The target was the cobalamin biosynthesis protein CobU from Anoxybacillus.

Target sequence, possibly a single domain: MHFVSGGAFQGKRKWVNAHYSFTHTPYSWYCAYENMFPLPHDETASVVVLEGIEHWIREYFFPYTDDEKEAIMSYIYAWERWEKEKKRTVIWIGCDISQGIVPIDSHERAWRDAVGWTYQQLARICSRVDYIWCGMNEQIK

Starting nanobody binder, numbered sequentially along the chain: EVQLVESGGGLVQAGESLRLSCAASGSNFRNALYGWYRQPPGKQREGVAAILNNVVIDYAESVKGRFAISKANAKNTVYLQMNSLRPEDTAVYYCKVGKRRSEYWGQGTQVTVSS

Backbone model:
Amino acid sequence: MHFVSGGAFQGKRKWVNAHYSFTHTPYSWYCAYENMFPLPHDETASVVVLEGIEHWIREYFFPYTDDEKEAIMSYIYAWERWEKEKKRTVIWIGCDISQGIVPIDSHERAWRDAVGWTYQQLARICSRVDYIWCGMNEQIK
Amino acid sequence: EVQLVESGGGLVQAGESLRLSCAASGSNFRNALYGWYRQPPGKQREGVAAILNNVVIDYAESVKGRFAISKANAKNTVYLQMNSLRPEDTAVYYCKVGKRRSEYWGQGTQVTVSS
Repeated sequence: MHFVSGGAFQGKRKWVNAHYSFTHTPYSWYCAYENMFPLPHDETASVVVLEGIEHWIREYFFPYTDDEKEAIMSYIYAWERWEKEKKRTVIWIGCDISQGIVPIDSHERAWRDAVGWTYQQLARICSRVDYIWCGMNEQIK
Repeated sequence: EVQLVESGGGLVQAGESLRLSCAASGSNFRNALYGWYRQPPGKQREGVAAILNNVVIDYAESVKGRFAISKANAKNTVYLQMNSLRPEDTAVYYCKVGKRRSEYWGQGTQVTVSS
């Protein structure tokens, strides 16, 4: 799998579109602000883009205990198994929300910590990791 | 050792309902991904519904609004409520549980829908 991170408005979506030629390739693009949390059970595309995992974590995995973290890992591994079953590609896009002032609200802090933990797991599991800054990539892995 | 046992299959008339159960024995997979799959006669196995926790739920387009997946964590059991059944829903139904890089399948239960 490929993990693409970077700050808000850094051009992550545009970079992924430019890096991957989706012309003539069956693909599905799931954006967390527009889509329900997708599961791989009936996915027929060859390429899946999962954009906004930080938002899905916020909406579906409160209060971010060990139970919810194990469920997040089960989700990530489910897409890894889907990718490995056939010649397929999974691309994760996650916004780097660790920038700026630490939130006063305890829920916002717990969410920020859960996202940070999740990104460490994605970086470990994915075979490629890129950070996007000002429309440009740095390949970290 | 993990075993999945499906039950609740049978022969029904079109428009009727069935409830499938999948009991997981020998292990607790509370936070695992559960799914229902079906294999129609002479066709490949296809995904029907999936549940992660009791919060994240998804369905195949052909069953949305008719089927409902749920999970009873205390019983380590997943259910598939099948309403408004059609002849094209005729298949062997399988449950699956996935945890990390491993998958476990049940033996299947036959569902037959006559017109």

All structures and effects on binding described here were predicted by computation, not measured in a laboratory.

## Candidate 1: V56→W

In the binder's CDR2, V56 rested against target F37, L39 and Y60. Tryptophan was predicted to be tolerated, without benefit, so the starting design remained the template for further changes. The ring reached target M36 but left L39, probably an even trade of hydrophobic contacts.

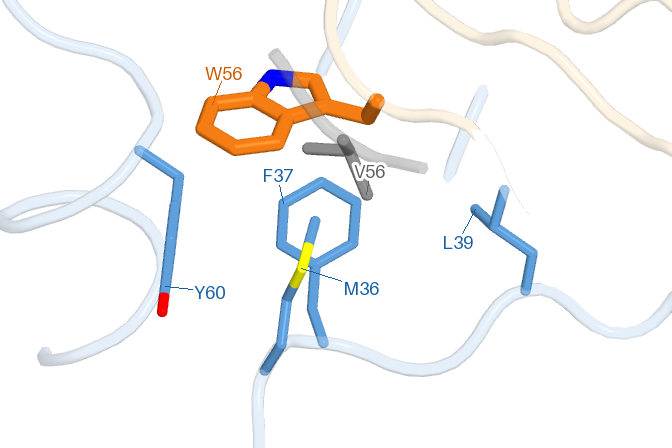
V56→W with target M36, F37, L39 and Y60, showing the old side chain in gray, the new one in orange and the target's residues in blue. Throughout, dashed lines are the polar contacts of just the one model drawn; some don't hold up in repeat predictions, and the text doesn't count them.

## Candidate 2: E103→Y

The binder's CDR3 residue E103 formed a salt bridge with target R81. With tyrosine there, the modelled interaction got weaker, and the change was dropped. The ring still lay against R81 but could not pair with its charge, the likely cause.

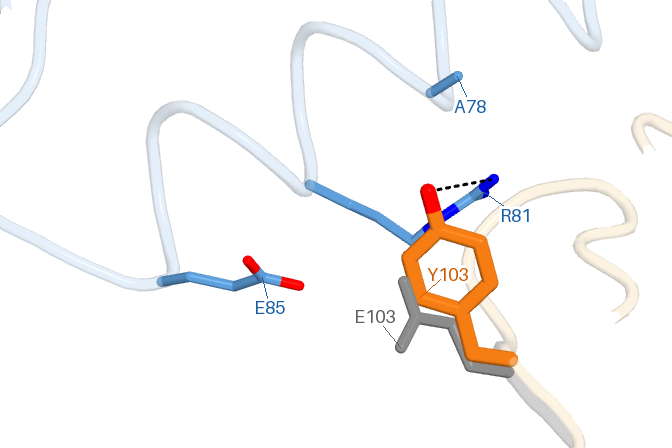
E103→Y beside target A78, R81 and E85.

## Candidate 3: R101→K

R101, in CDR3, touched target Y77 and made a salt bridge with E80, close to the target's positive K84. Lysine left predicted binding about level and was not kept. It held on to Y77 but lost both the bridge and the unfavorable approach to K84, effects that may have cancelled, although contacts also shifted elsewhere.

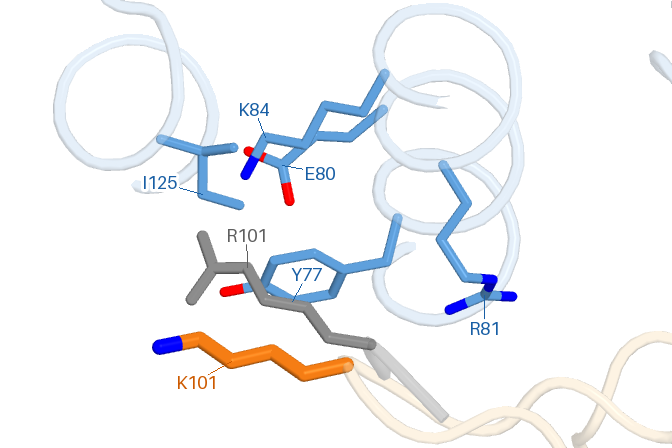
R101→K among target Y77, E80, R81 and K84.

## Candidate 4: G98→R

G98 of CDR3 only grazed target R81. Arginine was predicted to be severely damaging and was rejected. The binder could no longer be placed reliably, perhaps because a long, positive side chain now faced another arginine.

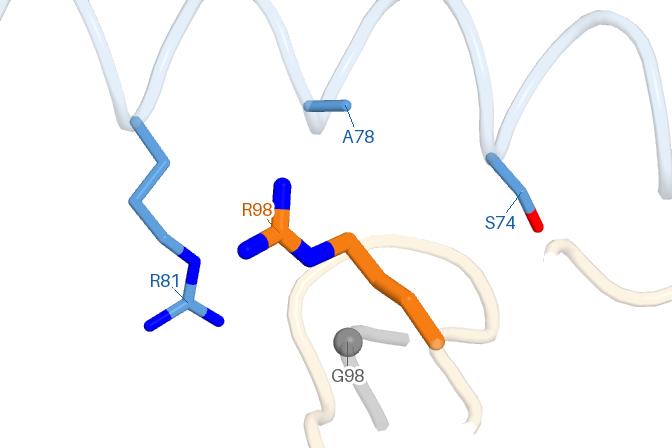
G98→R with target S74, A78 and R81.

## Candidate 5: D58→S

In CDR2, D58 lay against target L39 and H41, near the target's likewise negative D42. Serine was superior by the score, and this candidate became the template. The small, neutral side chain gave up H41 but kept L39, and probably helped by ending the repulsion with D42.

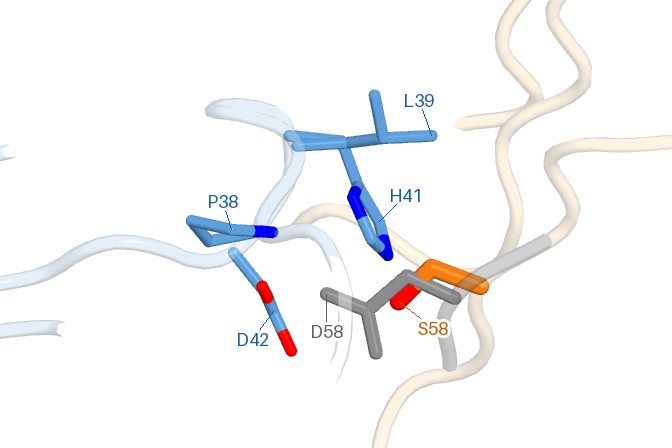
D58→S next to target L39, H41 and D42.

## Candidate 6: K99→D

In the new template, CDR3's K99 made only marginal contact with target R81. Aspartate was predicted to weaken binding greatly, so lysine stayed. No dependable pose emerged. Since K99 had paired with target E70 in the starting design, an acid here may have been repelled by that glutamate.

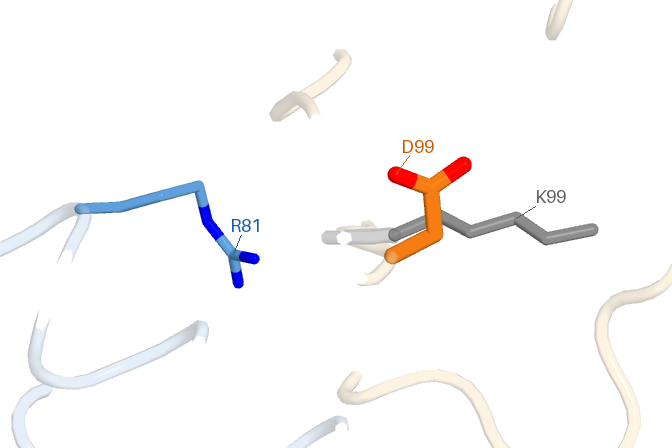
K99→D laid onto the template's pose, with target R81.

## Candidate 7: Y59→L

Y59, in CDR2, scarcely reached target H41 and D42. The leucine candidate was far inferior by the score and was discarded. Its placement was uncertain, and the tyrosine's faint contacts did not explain so large a loss.

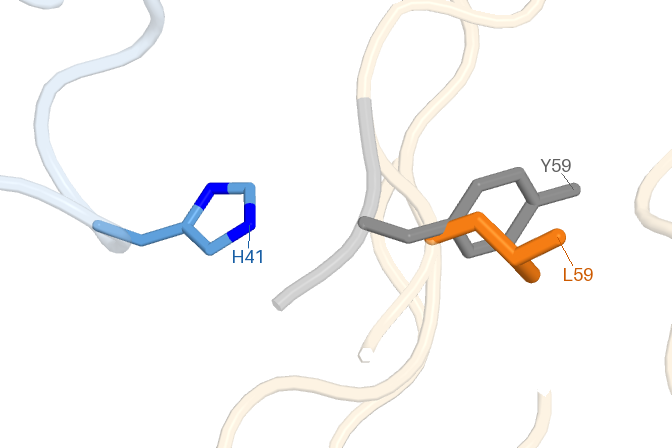
Y59→L near target H41.

## Candidate 8: V56→A, Y59→F, E103→I

Binder V56 sat on target F37, L39 and Y60, binder Y59 skimmed target H41 and D42, and binder E103 paired with target R81. Together the changes made the modelled interaction much weaker, and none was retained. Alanine kept only F37, phenylalanine stayed peripheral, and isoleucine touched R81 without a salt bridge. Lost hydrophobic contact and lost charge pairing could both have contributed.

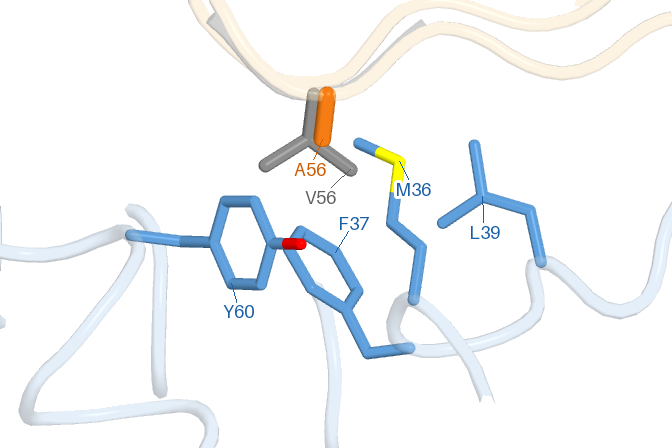
V56→A with target M36, F37, L39 and Y60.

## Candidate 9: A32→S, L52→F, S58→N

A32 of CDR1 brushed target S74. In CDR2, L52 nestled against target F61, A71 and Y75, and binder S58 met target L39. This combination was predicted to be highly damaging and was set aside. It gave no trustworthy pose. Phenylalanine may have crowded the leucine's site, but its effect could not be separated from the others.

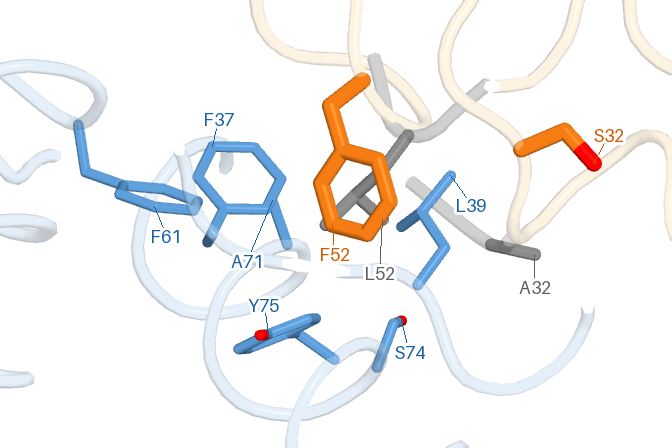
L52→F and A32→S among target F61, A71, S74 and Y75.

## Candidate 10: Y59→M

Methionine replaced binder Y59, at the fringe of target H41 and D42. Predicted binding fell sharply, leaving the template unchanged. As with leucine, the pose was unreliable. The aromatic ring might support the nanobody's own structure, something its target contacts could not show.

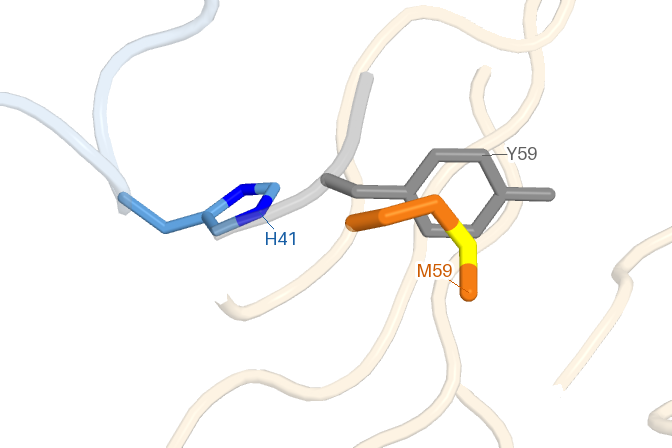
Y59→M near target H41.

## Candidate 11: L52→I, R100→Y, S102→G

Binder L52 contacted target F61, A71 and Y75. In CDR3, R100 leaned on target Y77 and had a backbone hydrogen bond to target R81, which binder S102 hardly reached. By the score this candidate was greatly inferior, and it went no further. With no credible pose, the loss could not be assigned to altered branching, removed charge or added flexibility.

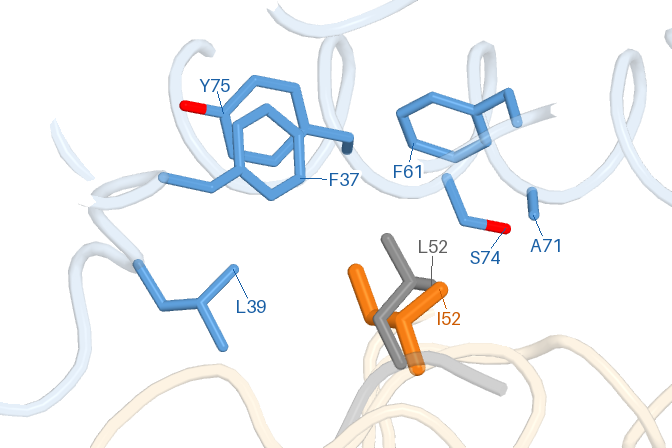
L52→I overlaid on the template's pose, with target F61, A71 and Y75.

## Candidate 12: S58→K

The binder's S58 rested on target L39. The modelled interaction got far weaker with lysine, so serine was retained. Lysine did form a salt bridge with target D42, but it left L39, and binder V56 lost target Y60. The charge pair apparently could not repay the disturbed packing.

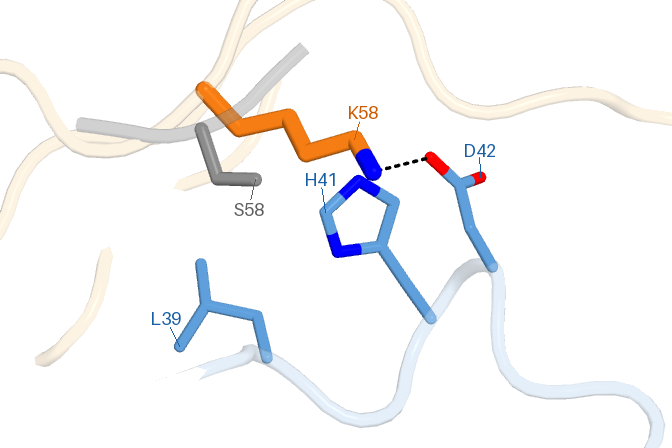
S58→K beside target L39, H41 and D42.

## Candidate 13: V56→I

Binder V56 still lay against target F37, L39 and Y60. Isoleucine was predicted to strengthen binding and joined D58→S in the template. It preserved those contacts and added target F61. Its extra carbon probably filled the hydrophobic patch better, without sacrificing L39 as tryptophan had.

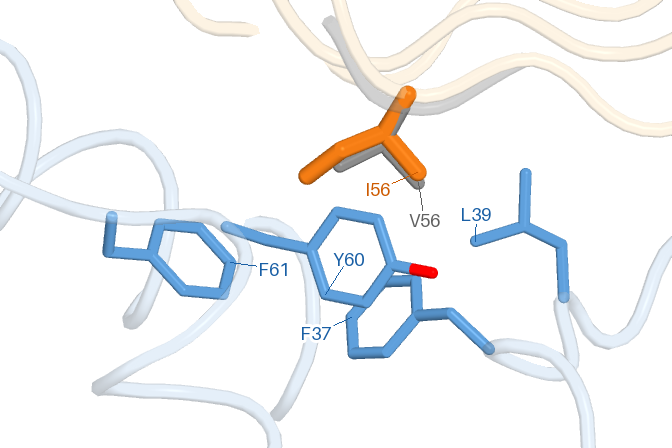
V56→I with target F37, L39, Y60 and F61.

## Candidate 14: N31→R, S102→N, E103→A

N31 of CDR1 touched target A71 and hydrogen-bonded to target D67 and E70, with a backbone bond to S74. Binder S102 grazed target R81, the salt-bridge partner of binder E103. The changes were predicted to weaken binding drastically and were abandoned. The complex had no well-defined arrangement. Losing the asparagine's bonds or the glutamate's charge might each have mattered.

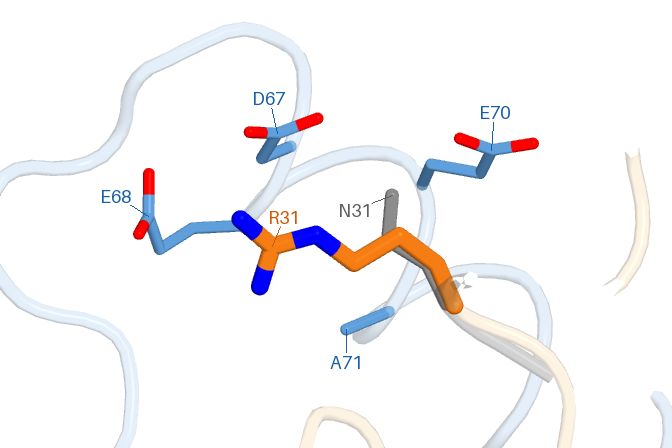
N31→R superimposed on the template's pose, with target D67, E70 and A71.

## Candidate 15: G98→E, K99→H, R100→L

Binder G98 and K99 made little contact with target R81, while binder R100 had a backbone hydrogen bond to it and lay on target Y77. The set was predicted to be advantageous, and all three changes entered the template.

The glutamate touched target A78 and formed a salt bridge with R81, while binder E103 lost its own. Histidine hydrogen-bonded to target E70, and leucine settled against E70 with backbone bonds to target S74 and R81. A preference for negative charge at binder position 98 would also fit the earlier arginine result, but no change here was tested alone.

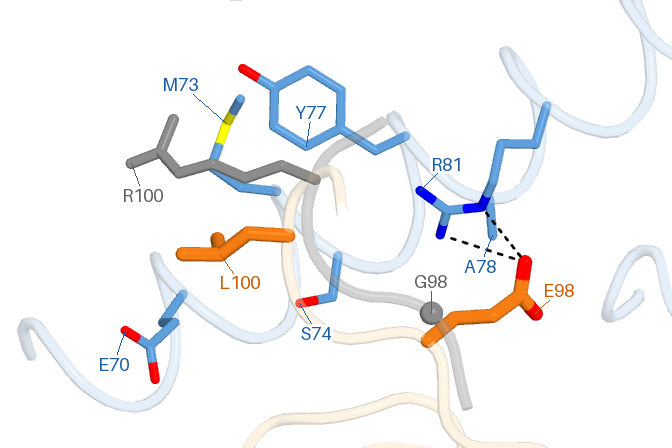
R100→L and G98→E among target E70, S74, Y77, A78 and R81.

## Candidate 16: L33→G, V55→T, S102→R

CDR1's L33 covered target L39 and P40, CDR2's V55 met target Y60, and binder S102 just brushed target R81. The result was far inferior by the score and was not adopted. Neither glycine nor threonine held a stable target contact, arginine remained marginal, and binder N31 lost its hydrogen bond to target D67. Reduced hydrophobic packing was a plausible cause.

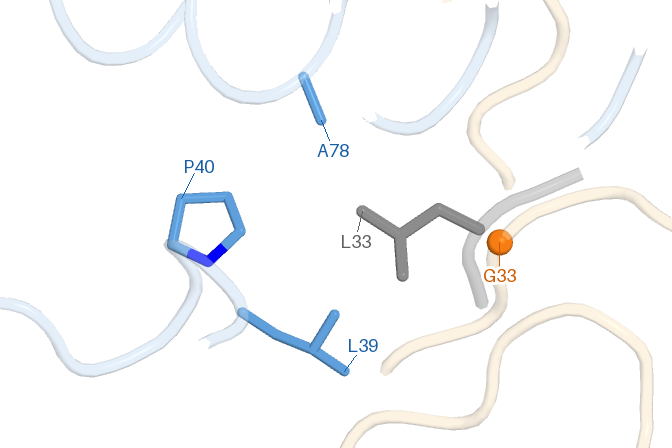
L33→G with target L39, P40 and A78.

## Candidate 17: N31→Y

Binder N31 touched target A71 and made hydrogen bonds with D67, E70 and S74 on the same helix. Tyrosine was predicted to be tolerated but no better, so the template stood. It kept A71 and the bond to D67 while losing E70 and S74. Its broader surface may have compensated.

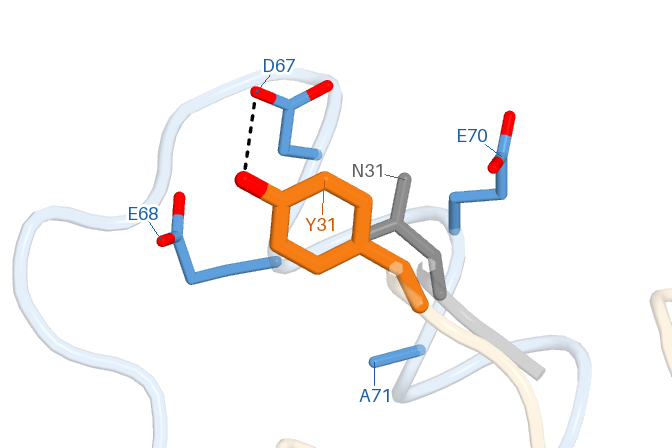
N31→Y beside target D67, E70 and A71.

## The resulting design

Candidate 15 was the best overall, carrying V56→I, D58→S, G98→E, K99→H and R100→L. It was far superior to the start by the score, with a confidently modelled interface.

Final sequence: EVQLVESGGGLVQAGESLRLSCAASGSNFRNALYGWYRQPPGKQREGVAAILNNVIISYAESVKGRFAISKANAKNTVYLQMNSLRPEDTAVYYCKVEHLRSEYWGQGTQVTVSS

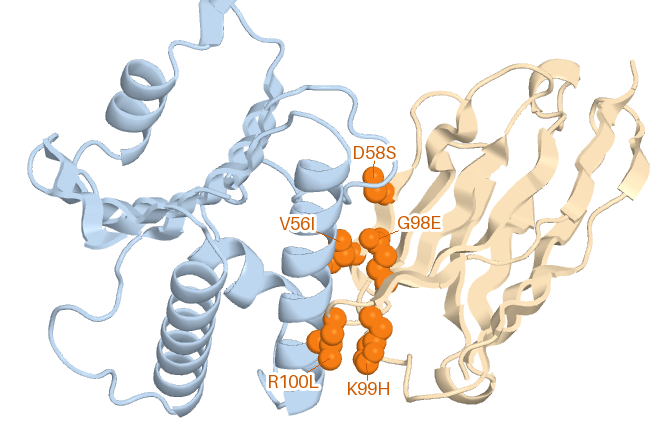
The final complex, with the target pale blue, the binder pale orange and the side chains that differ from the start as orange spheres.

## What the predictions favor

Around target L39, Y60 and F61, the predictions favor hydrophobic binder side chains: L33, L52, V55 and, at position 56, isoleucine over valine or tryptophan. At binder position 58, near target D42, they prefer small, neutral serine to aspartate or lysine.

Along the target helix from D67 to R81, they favor mostly polar and charged partners. Binder N31 and H99 supply hydrogen bonds to its acidic end, and binder L100 adds packing and backbone bonds. Binder E98 pairs with target R81, and binder R101 with target E80, though lysine at 101 and tyrosine at 31 were tolerated.

In the binder, the predictions argue against arginine at 98, aspartate at 99 and leucine or methionine in place of Y59. They also disfavor leaving target R81 without an acidic partner, or gaining a salt bridge at the expense of packing against target L39 and Y60.